FliJ is a small coiled-coil protein of the bacterial flagellar export machinery. The site of interest runs along its helices, where aromatic and aliphatic side chains lie among charged and polar ones.

The target sequence: MQKSPISTLIELAEKNSDEAAKRLGKTIHAHEETEKQLQLLLQYRDDYQQRFQDGAAKGLSAAQYGNFISFICKLDGAVDGQKQVVRDAEYKITMARTVWQESEKKRLSYNTLHGRTQTALQKKEAKRDQKNTDEHAARSFFYKR

The starting binder, a 68-residue minibinder with two helices: MSREEKRAMIAFLRLLIDAIYELIDLYYDMIKEAEEEYAKKLRRYIREDKQHIKDYEERIEELEEELA

This is the structural model for those sequences.
Amino acid sequence: MQKSPISTLIELAEKNSDEAAKRLGKTIHAHEETEKQLQLLLQYRDDYQQRFQDGAAKGLSAAQYGNFISFICKLDGAVDGQKQVVRDAEYKITMARTVWQESEKKRLSYNTLHGRTQTALQKKEAKRDQKNTDEHAARSFFYKR
Amino acid sequence: MSREEKRAMIAFLRLLIDAIYELIDLYYDMIKEAEEEYAKKLRRYIREDKQHIKDYEERIEELEEELA
Repeated sequence: MQKSPISTLIELAEKNSDEAAKRLGKTIHAHEETEKQLQLLLQYRDDYQQRFQDGAAKGLSAAQYGNFISFICKLDGAVDGQKQVVRDAEYKITMARTVWQESEKKRLSYNTLHGRTQTALQKKEAKRDQKNTDEHAARSFFYKR
Repeated sequence: MSREEKRAMIAFLRLLIDAIYELIDLYYDMIKEAEEEYAKKLRRYIREDKQHIKDYEERIEELEEELA
């Protein structure tokens, strides 16, 4: 039998799957960090809104009111920007997962082909062994005479 | 993030830091006329805002390192 190029393909497929899994893990970790940053901004916005309520209860000048409104608008912009960063990180997870899934499909297909090749080789060896046994028996009988 | 998106985020974080400094100045002015209980809250807000500035500066450094 020829040497099996399938063992080389299996080795490459396993390496590619390992690399894809590592890249997927990195995208998941990056997404977790973007979510943490969004939660900090949301908490800061909630804290600032409470500060505004406290200040309004004490009385605010028109200039002070304007400064609070300007800050809220800037903070809302930061929140909206971070939400887009989270969405981009989610998209990167989806892309990395697709790459990993494709690499896994290749690895499984090569392993299936390898199993069929091994089964066929085992059947061929068993058939050869039976033929050799039959020839020995026939040869022994023939020469007794 | 693309390089352009990273640059935009850095610029935005710098504007936010500037706005926080303005808010700190406002709190110092309000402390001058605030009763002691409210003045204590305003001093706490200033401390928290200084920590938020540090957090944003660290984020800017991270983004600048990624652009290098």

All structures here are computer models, and their effects on binding are computed rather than measured. Each variant swaps residues in the incumbent, the best binder so far, and is compared with it.

## Met9→Glu + His52→Ser

The binder's Met9 grazes the target's Gly81 and Gln82, while His52 rests on the target's Tyr44. Carrying both swaps, the binder is predicted to bind far worse than the starting design, and its placement becomes uncertain. The new charge or the lost ring contact could be responsible.

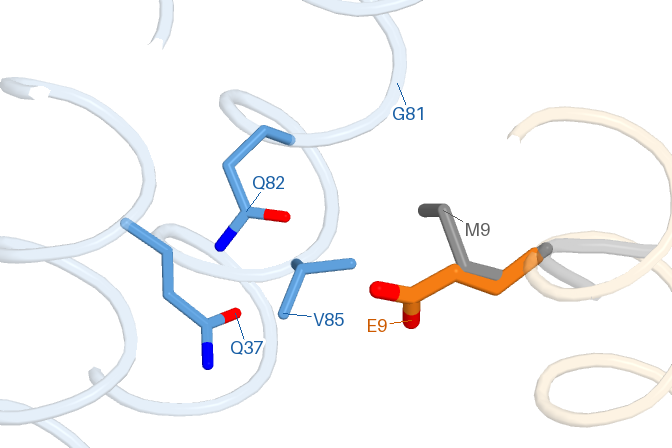
Met9→Glu overlaid on the earlier pose near Gln37, Gly81, Gln82 and Val85, with the old side chain gray, the new one orange and target residues blue. The close-ups each come from a single predicted structure, whose polar contacts are dashed; the text follows the consensus of the predictions, so the two can differ.

## Glu35→Ile

Glu35, in the binder's loop, forms a salt bridge with the target's Lys58. Honestly, the mutant looks like a big step backward in predicted binding. No reliable pose emerges. Isoleucine cannot pair with lysine, so the lost bridge is a plausible cause.

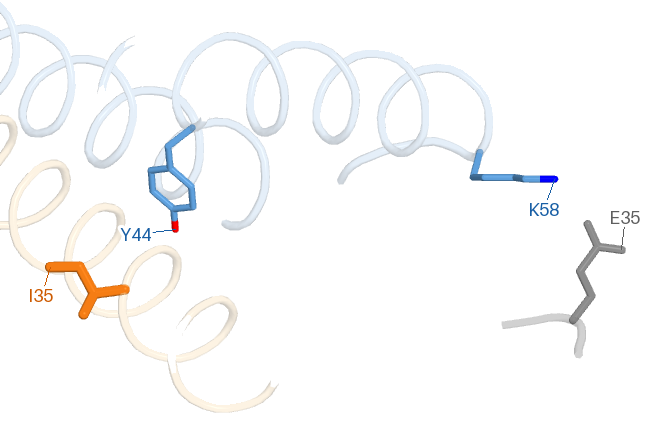
Glu35→Ile overlaid on the earlier pose, with the target's Tyr44 and Lys58.

## Glu5→Lys + His52→Phe

The binder's Glu5 sits near a like charge, the target's Asp88, and His52 contacts the target's Tyr44. Following these swaps, the binder is expected to bind less tightly. Lysine should relieve the repulsion and phenylalanine keeps a ring, but without a dependable pose, neither swap can be judged separately.

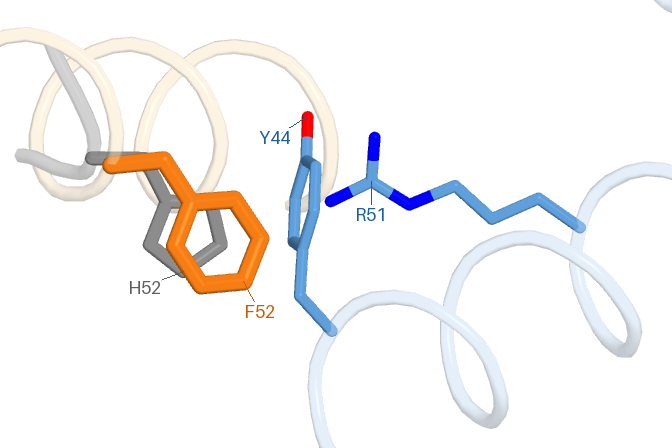
His52→Phe overlaid on the earlier pose, with the target's Tyr44 and Arg51.

## Glu5→Ile

This swap alone replaces the acid next to the target's Asp88. Set against the incumbent, the variant is a stronger predicted binder, and it takes over. Ile5 nestles against the target's Val85, probably helping by trading charge repulsion for a hydrophobic contact.

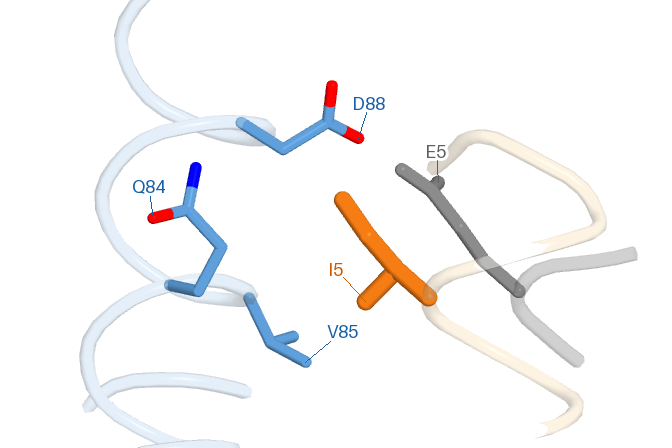
Glu5→Ile with the target's Gln84, Val85 and Asp88.

## Tyr38→Val

Tyr38, on the binder's second helix, lies against the target's Lys58. In terms of predicted binding, valine makes the binder far inferior to the incumbent, and its position is unresolved. A short, branched side chain probably cannot cover the lysine's hydrocarbon stem as a ring does.

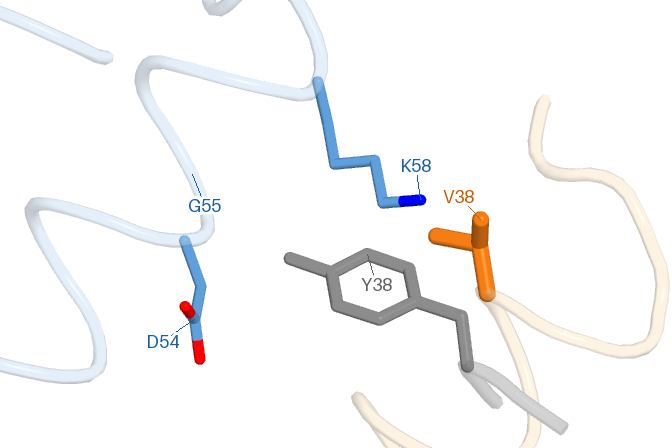
Tyr38→Val with the target's Asp54, Gly55 and Lys58.

## Leu15→Lys + Glu48→Met

The binder's Leu15 brushes the target's Lys74, and Glu48 forms a salt bridge with the target's Arg51. The outcome is a large gain in predicted binding, and both swaps enter the incumbent.

Lys15 still only brushes Lys74, and Met48 lightly touches the target's Asp47 and Arg51. Elsewhere, the binder's Met9, Ala19 and Ile20 gain contacts with the target's Ala78, Lys74 and Tyr44, respectively, while hydrogen bonds to the target's Tyr48 disappear. The benefit may come from this resettling, but neither swap can claim it alone.

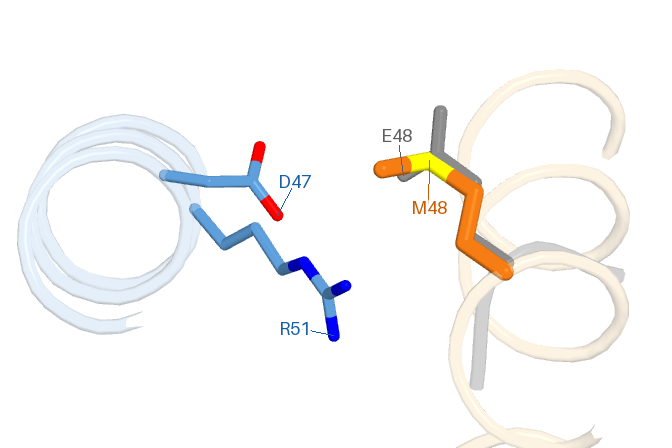
Glu48→Met with the target's Asp47 and Arg51.

## Ile20→Val + Glu35→Tyr

The binder's Ile20 touches the target's Tyr44 and Phe71, and Glu35 pairs with the target's Lys58. Carrying these swaps, the binder is predicted to bind far worse and has no well-defined pose. Losing the salt bridge could be enough, as with Glu35→Ile, leaving valine's effect unknown.

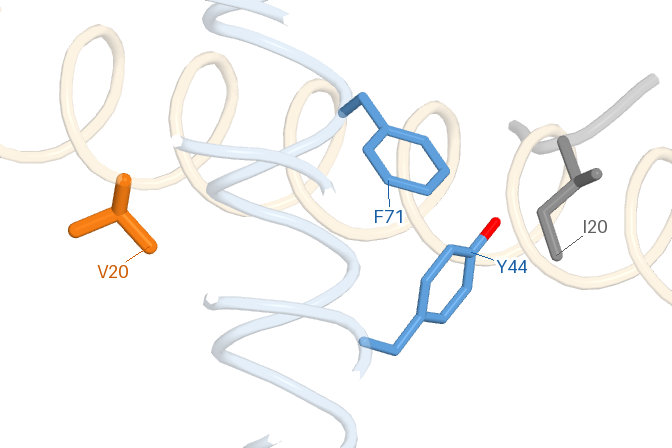
Ile20→Val overlaid on the earlier pose, with the target's Tyr44 and Phe71.

## Ala19→Val

The binder's Ala19 tucks against the target's Phe71 and Lys74. Honestly, the mutant looks like a major setback in the predictions. Val19 keeps only the Phe71 contact, and the binder shifts, pulling its Ile5 off the target's Val85 and Asp88. There may be too little room here for a branched side chain.

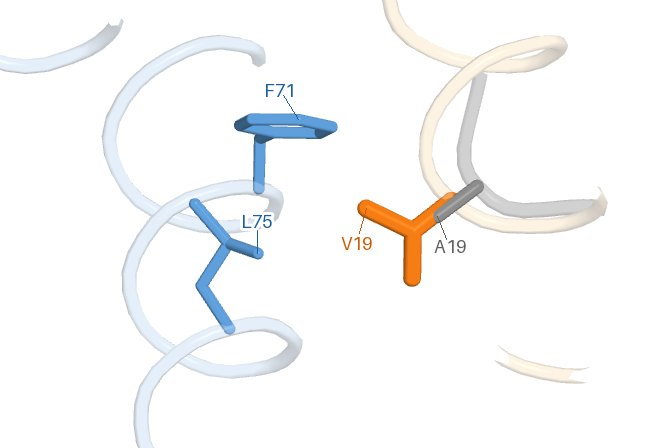
Ala19→Val with the target's Phe71 and Leu75, the old binder overlaid on the new pose.

## Leu23→Lys

The binder's Leu23 sits against the target's Tyr48 and Phe71. Following the swap, the binder is expected to hold the target less tightly. It adopts a different pose, with Lys23 hydrogen-bonding to the target's Gln37 and Gln82 and touching Ala78. The aromatic patch probably accommodates this charge poorly.

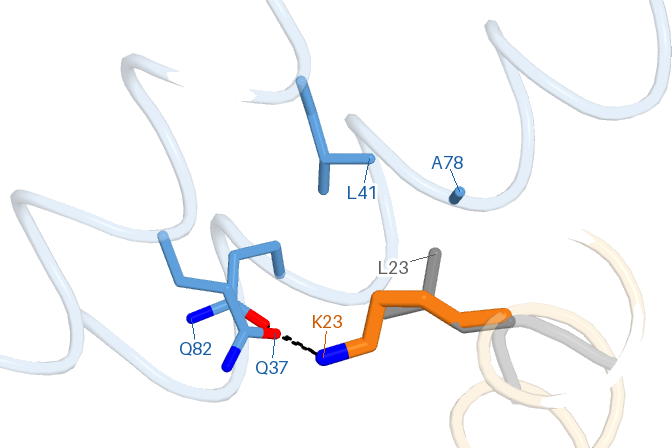
Leu23→Lys with the target's Gln37, Leu41, Ala78 and Gln82, the old binder overlaid on the new pose.

## Tyr38→Glu + Arg59→Glu

The binder's Tyr38 covers the target's Lys58, while Arg59 touches the target's Gln37 and hydrogen-bonds to Gln82. Set against the incumbent, this variant is a much weaker predicted binder, with no trustworthy placement. Glutamate could in principle pair with Lys58, but it may be a poor substitute for the ring. The charge reversal at 59 could also contribute.

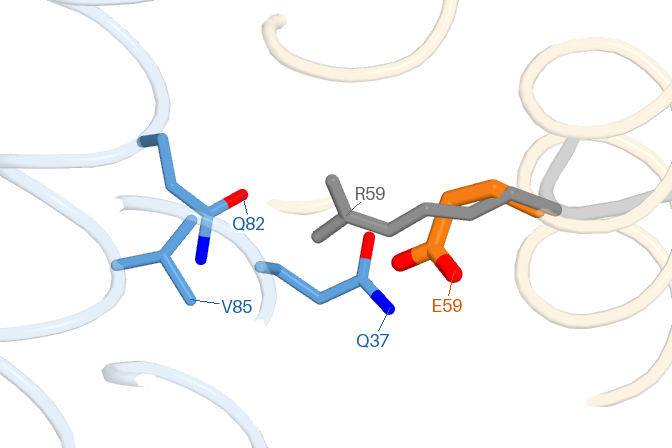
Arg59→Glu overlaid on the earlier pose, with the target's Gln37, Gln82 and Val85.

## Tyr56→Leu

The binder's Tyr56 leans on the target's Leu41 and Tyr44. In terms of predicted binding, leucine leaves the binder about on par with the incumbent, which stays. Leu56 only skims those residues, and the binder's Asp49 moves its hydrogen bond from the target's Tyr44 to Tyr48. Such adjustments may offset the lost packing.

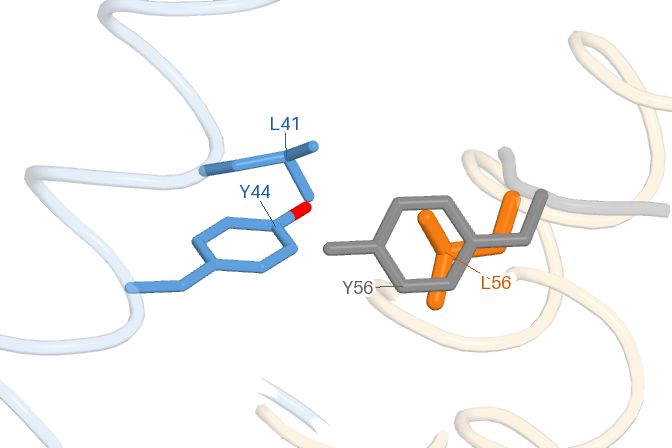
Tyr56→Leu with the target's Leu41 and Tyr44.

## Met9→Glu

The binder's Met9 now nestles against the target's Ala78, Gly81 and Gln82. The outcome of this single swap is a large loss of predicted binding. Glu9 merely grazes the target's Gln37, the pose shifts, and the binder's Phe12 leaves the target's Gly77 and Ala78. This uncharged surface probably cannot repay the cost of stripping water from a carboxylate.

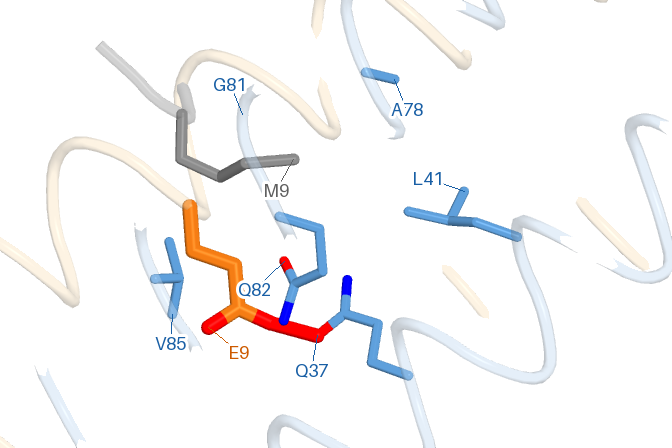
Met9→Glu with the target's Gln37, Leu41, Ala78, Gly81, Gln82 and Val85.

## Tyr45→Phe

The binder's Tyr45 lies against the target's Arg51. Carrying phenylalanine, the binder is predicted to bind far worse. The ring still meets Arg51, so the contacts do not explain the drop. The missing hydroxyl may matter, since Tyr45 hydrogen-bonds to the target's Asp54 in the starting model, though that bond is not evident in the incumbent.

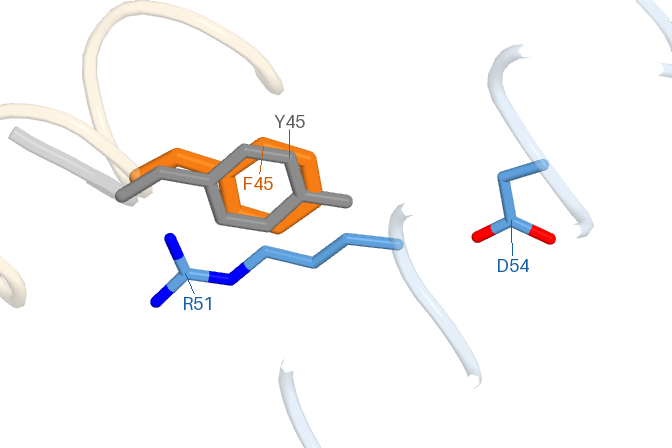
Tyr45→Phe with the target's Arg51 and Asp54.

## Lys15→Tyr + Tyr27→Phe

The binder's Lys15 skims the target's Lys74, and Tyr27 hydrogen-bonds to the target's Arg51. Honestly, this mutant looks like a long step backward in modelled binding. Tyr15 settles against Lys74 and Phe27 against the target's Phe68, but the hydrogen bond is gone. That loss is one suspect, and the bulk added at 15 is another.

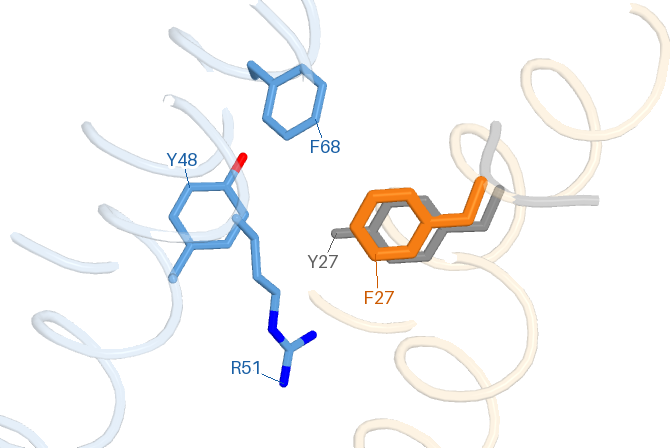
Tyr27→Phe with the target's Tyr48, Arg51 and Phe68.

## Tyr38→Arg + Tyr45→Arg

The binder's Tyr38 and Tyr45 rest on the target's Lys58 and Arg51, respectively. Following these swaps, the binder is expected to bind much less tightly, and its pose cannot be pinned down. Each swap removes a ring and puts a positive charge beside another, so either could be harmful.

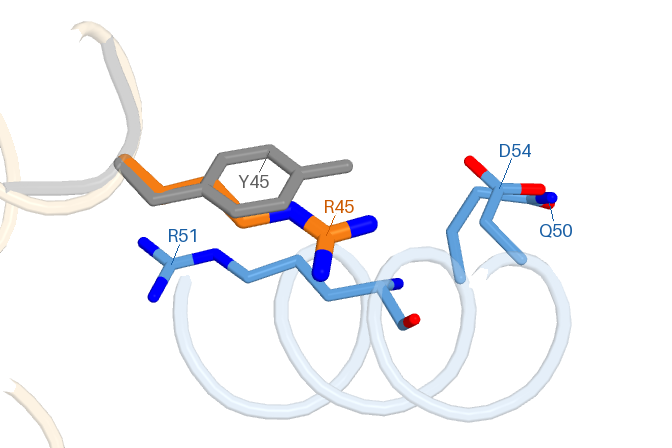
Tyr45→Arg overlaid on the earlier pose, with the target's Gln50, Arg51 and Asp54.

## Phe12→Asn

The binder's Phe12 covers the target's Gly77, Ala78 and Gly81. Set against the incumbent, the variant is a stronger predicted binder and replaces it.

Asn12 hydrogen-bonds to the backbone of the target's Gly81 and to Gln82. Nearby contacts rearrange, with the binder's Met1 reaching the target's Ala30 and Glu33, and Ile5 trading the target's Val85 for Ala89. Glycine leaves backbone accessible, which may suit a compact amide better than a large ring.

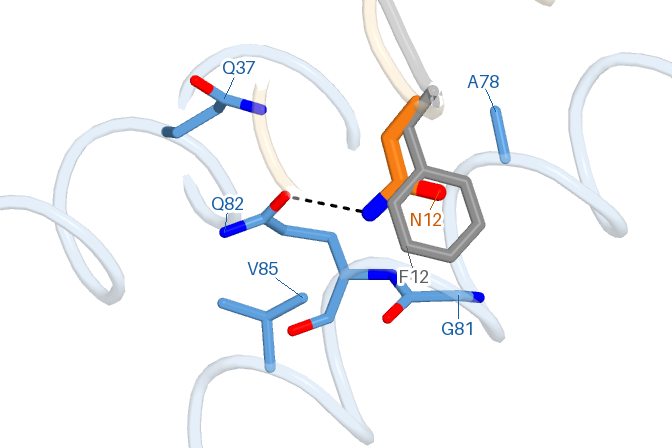
Phe12→Asn with the target's Gln37, Ala78, Gly81, Gln82 and Val85, the old binder overlaid on the new pose.

## Leu23→Ala

The binder's Leu23 now touches the target's Tyr48, Phe68 and Phe71. In terms of predicted binding, alanine leaves the binder roughly level with the incumbent, which stays. Ala23 retains only Phe71, while the binder's Leu16 picks up the target's Leu41. Together with the lysine variant, this suggests that staying nonpolar matters more here than size.

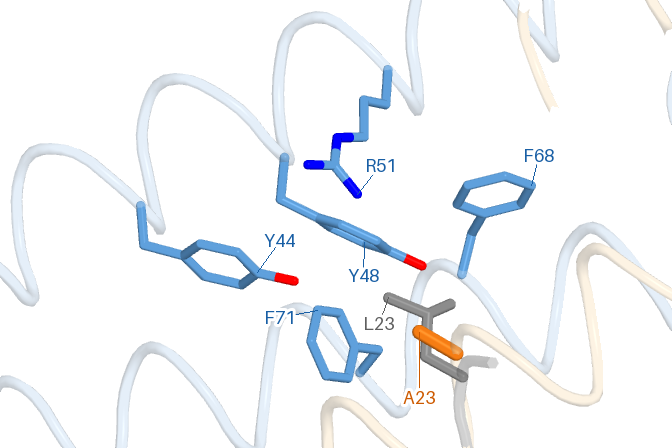
Leu23→Ala with the target's Tyr44, Tyr48, Arg51, Phe68 and Phe71.

## Asn12→Leu + Leu13→Lys

The binder's Asn12 hydrogen-bonds to the target's Gly81 and Gln82, and Leu13 touches the target's Gln37. The outcome is no real change in predicted binding, and neither swap is kept. Leu12 fits against the target's Ala78, Gly81 and Gln82, while Lys13 hydrogen-bonds to Gln37. The two positions exchange packing and polar roles, and the effects may cancel.

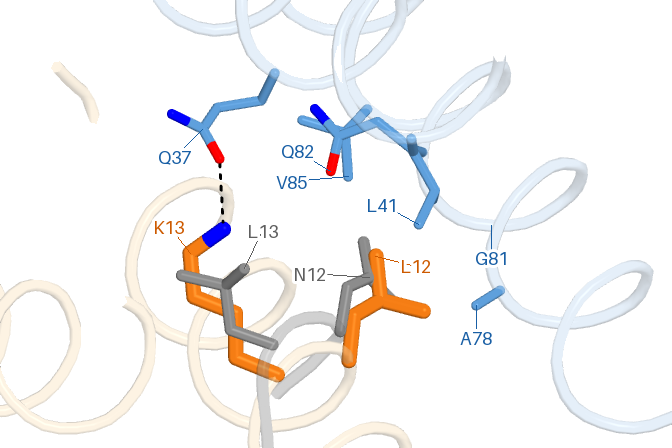
Asn12→Leu + Leu13→Lys with the target's Gln37, Leu41, Ala78, Gly81, Gln82 and Val85.

## Met9→Glu + Tyr45→Trp

The binder's Met9 now contacts the target's Thr34, Gln37 and Val85, with a backbone hydrogen bond to Gln37, and Tyr45 lies on the target's Arg51. Carrying both swaps, the binder is predicted to bind far worse. Glu9 keeps only Val85, while Trp45 still meets Arg51. Glutamate's earlier showing makes it a likely contributor, though tryptophan is not cleared.

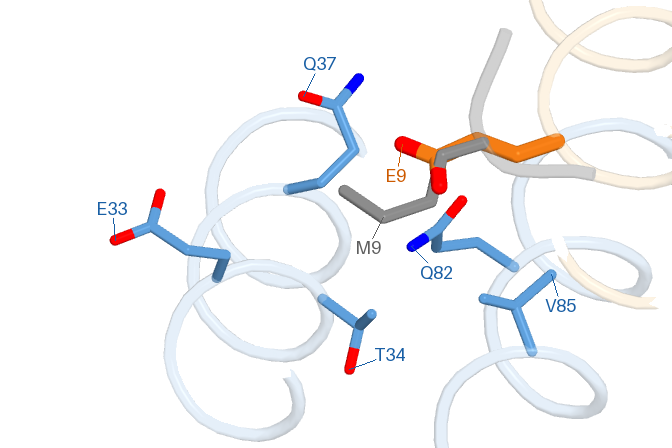
Met9→Glu with the target's Glu33, Thr34, Gln37, Gln82 and Val85.

## What FliJ wants from a binder

The best design carries Glu5→Ile, Phe12→Asn, Leu15→Lys and Glu48→Met. It has a confidently modelled interface and is predicted to bind far better than the start.

Its sequence: MSREIKRAMIANLRKLIDAIYELIDLYYDMIKEAEEEYAKKLRRYIRMDKQHIKDYEERIEELEEELA

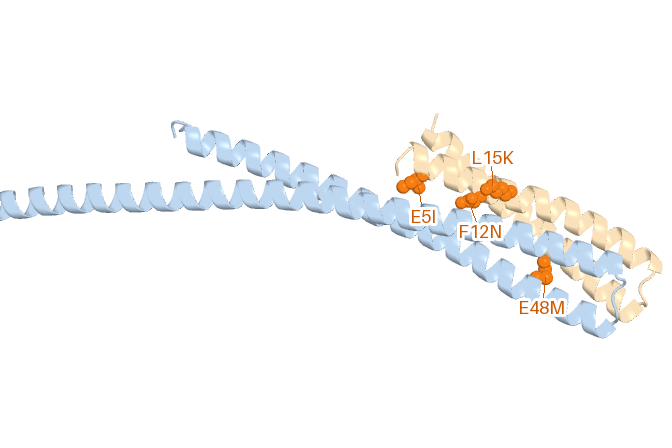
The final complex, with the target pale blue, the binder pale orange and side chains that differ from the start as orange spheres.

Near the binder's N-terminus, the predictions favor isoleucine over an acid at 5, beside the target's Asp88, and methionine over glutamate at 9. Asparagine at 12 suits the target's Gly81 and Gln82, although leucine does about as well when accompanied by Lys13.

Against the target's aromatic patch around Phe71, they favor a small alanine at binder position 19 and a nonpolar residue at 23, where leucine or alanine will do. Lys15 and Met48 are supported only as a pair.

Around the target's Lys58 and Arg51, they favor keeping the binder's Glu35 salt bridge and its tyrosines at 38 and 45, and more tentatively Tyr27. Tyr56 is more forgiving, tolerating leucine.

The changes to avoid, by these predictions, are an acid at 9, branching at 19, lysine at 23, and loss of the acid at 35, the ring at 38 or the hydroxyl at 45.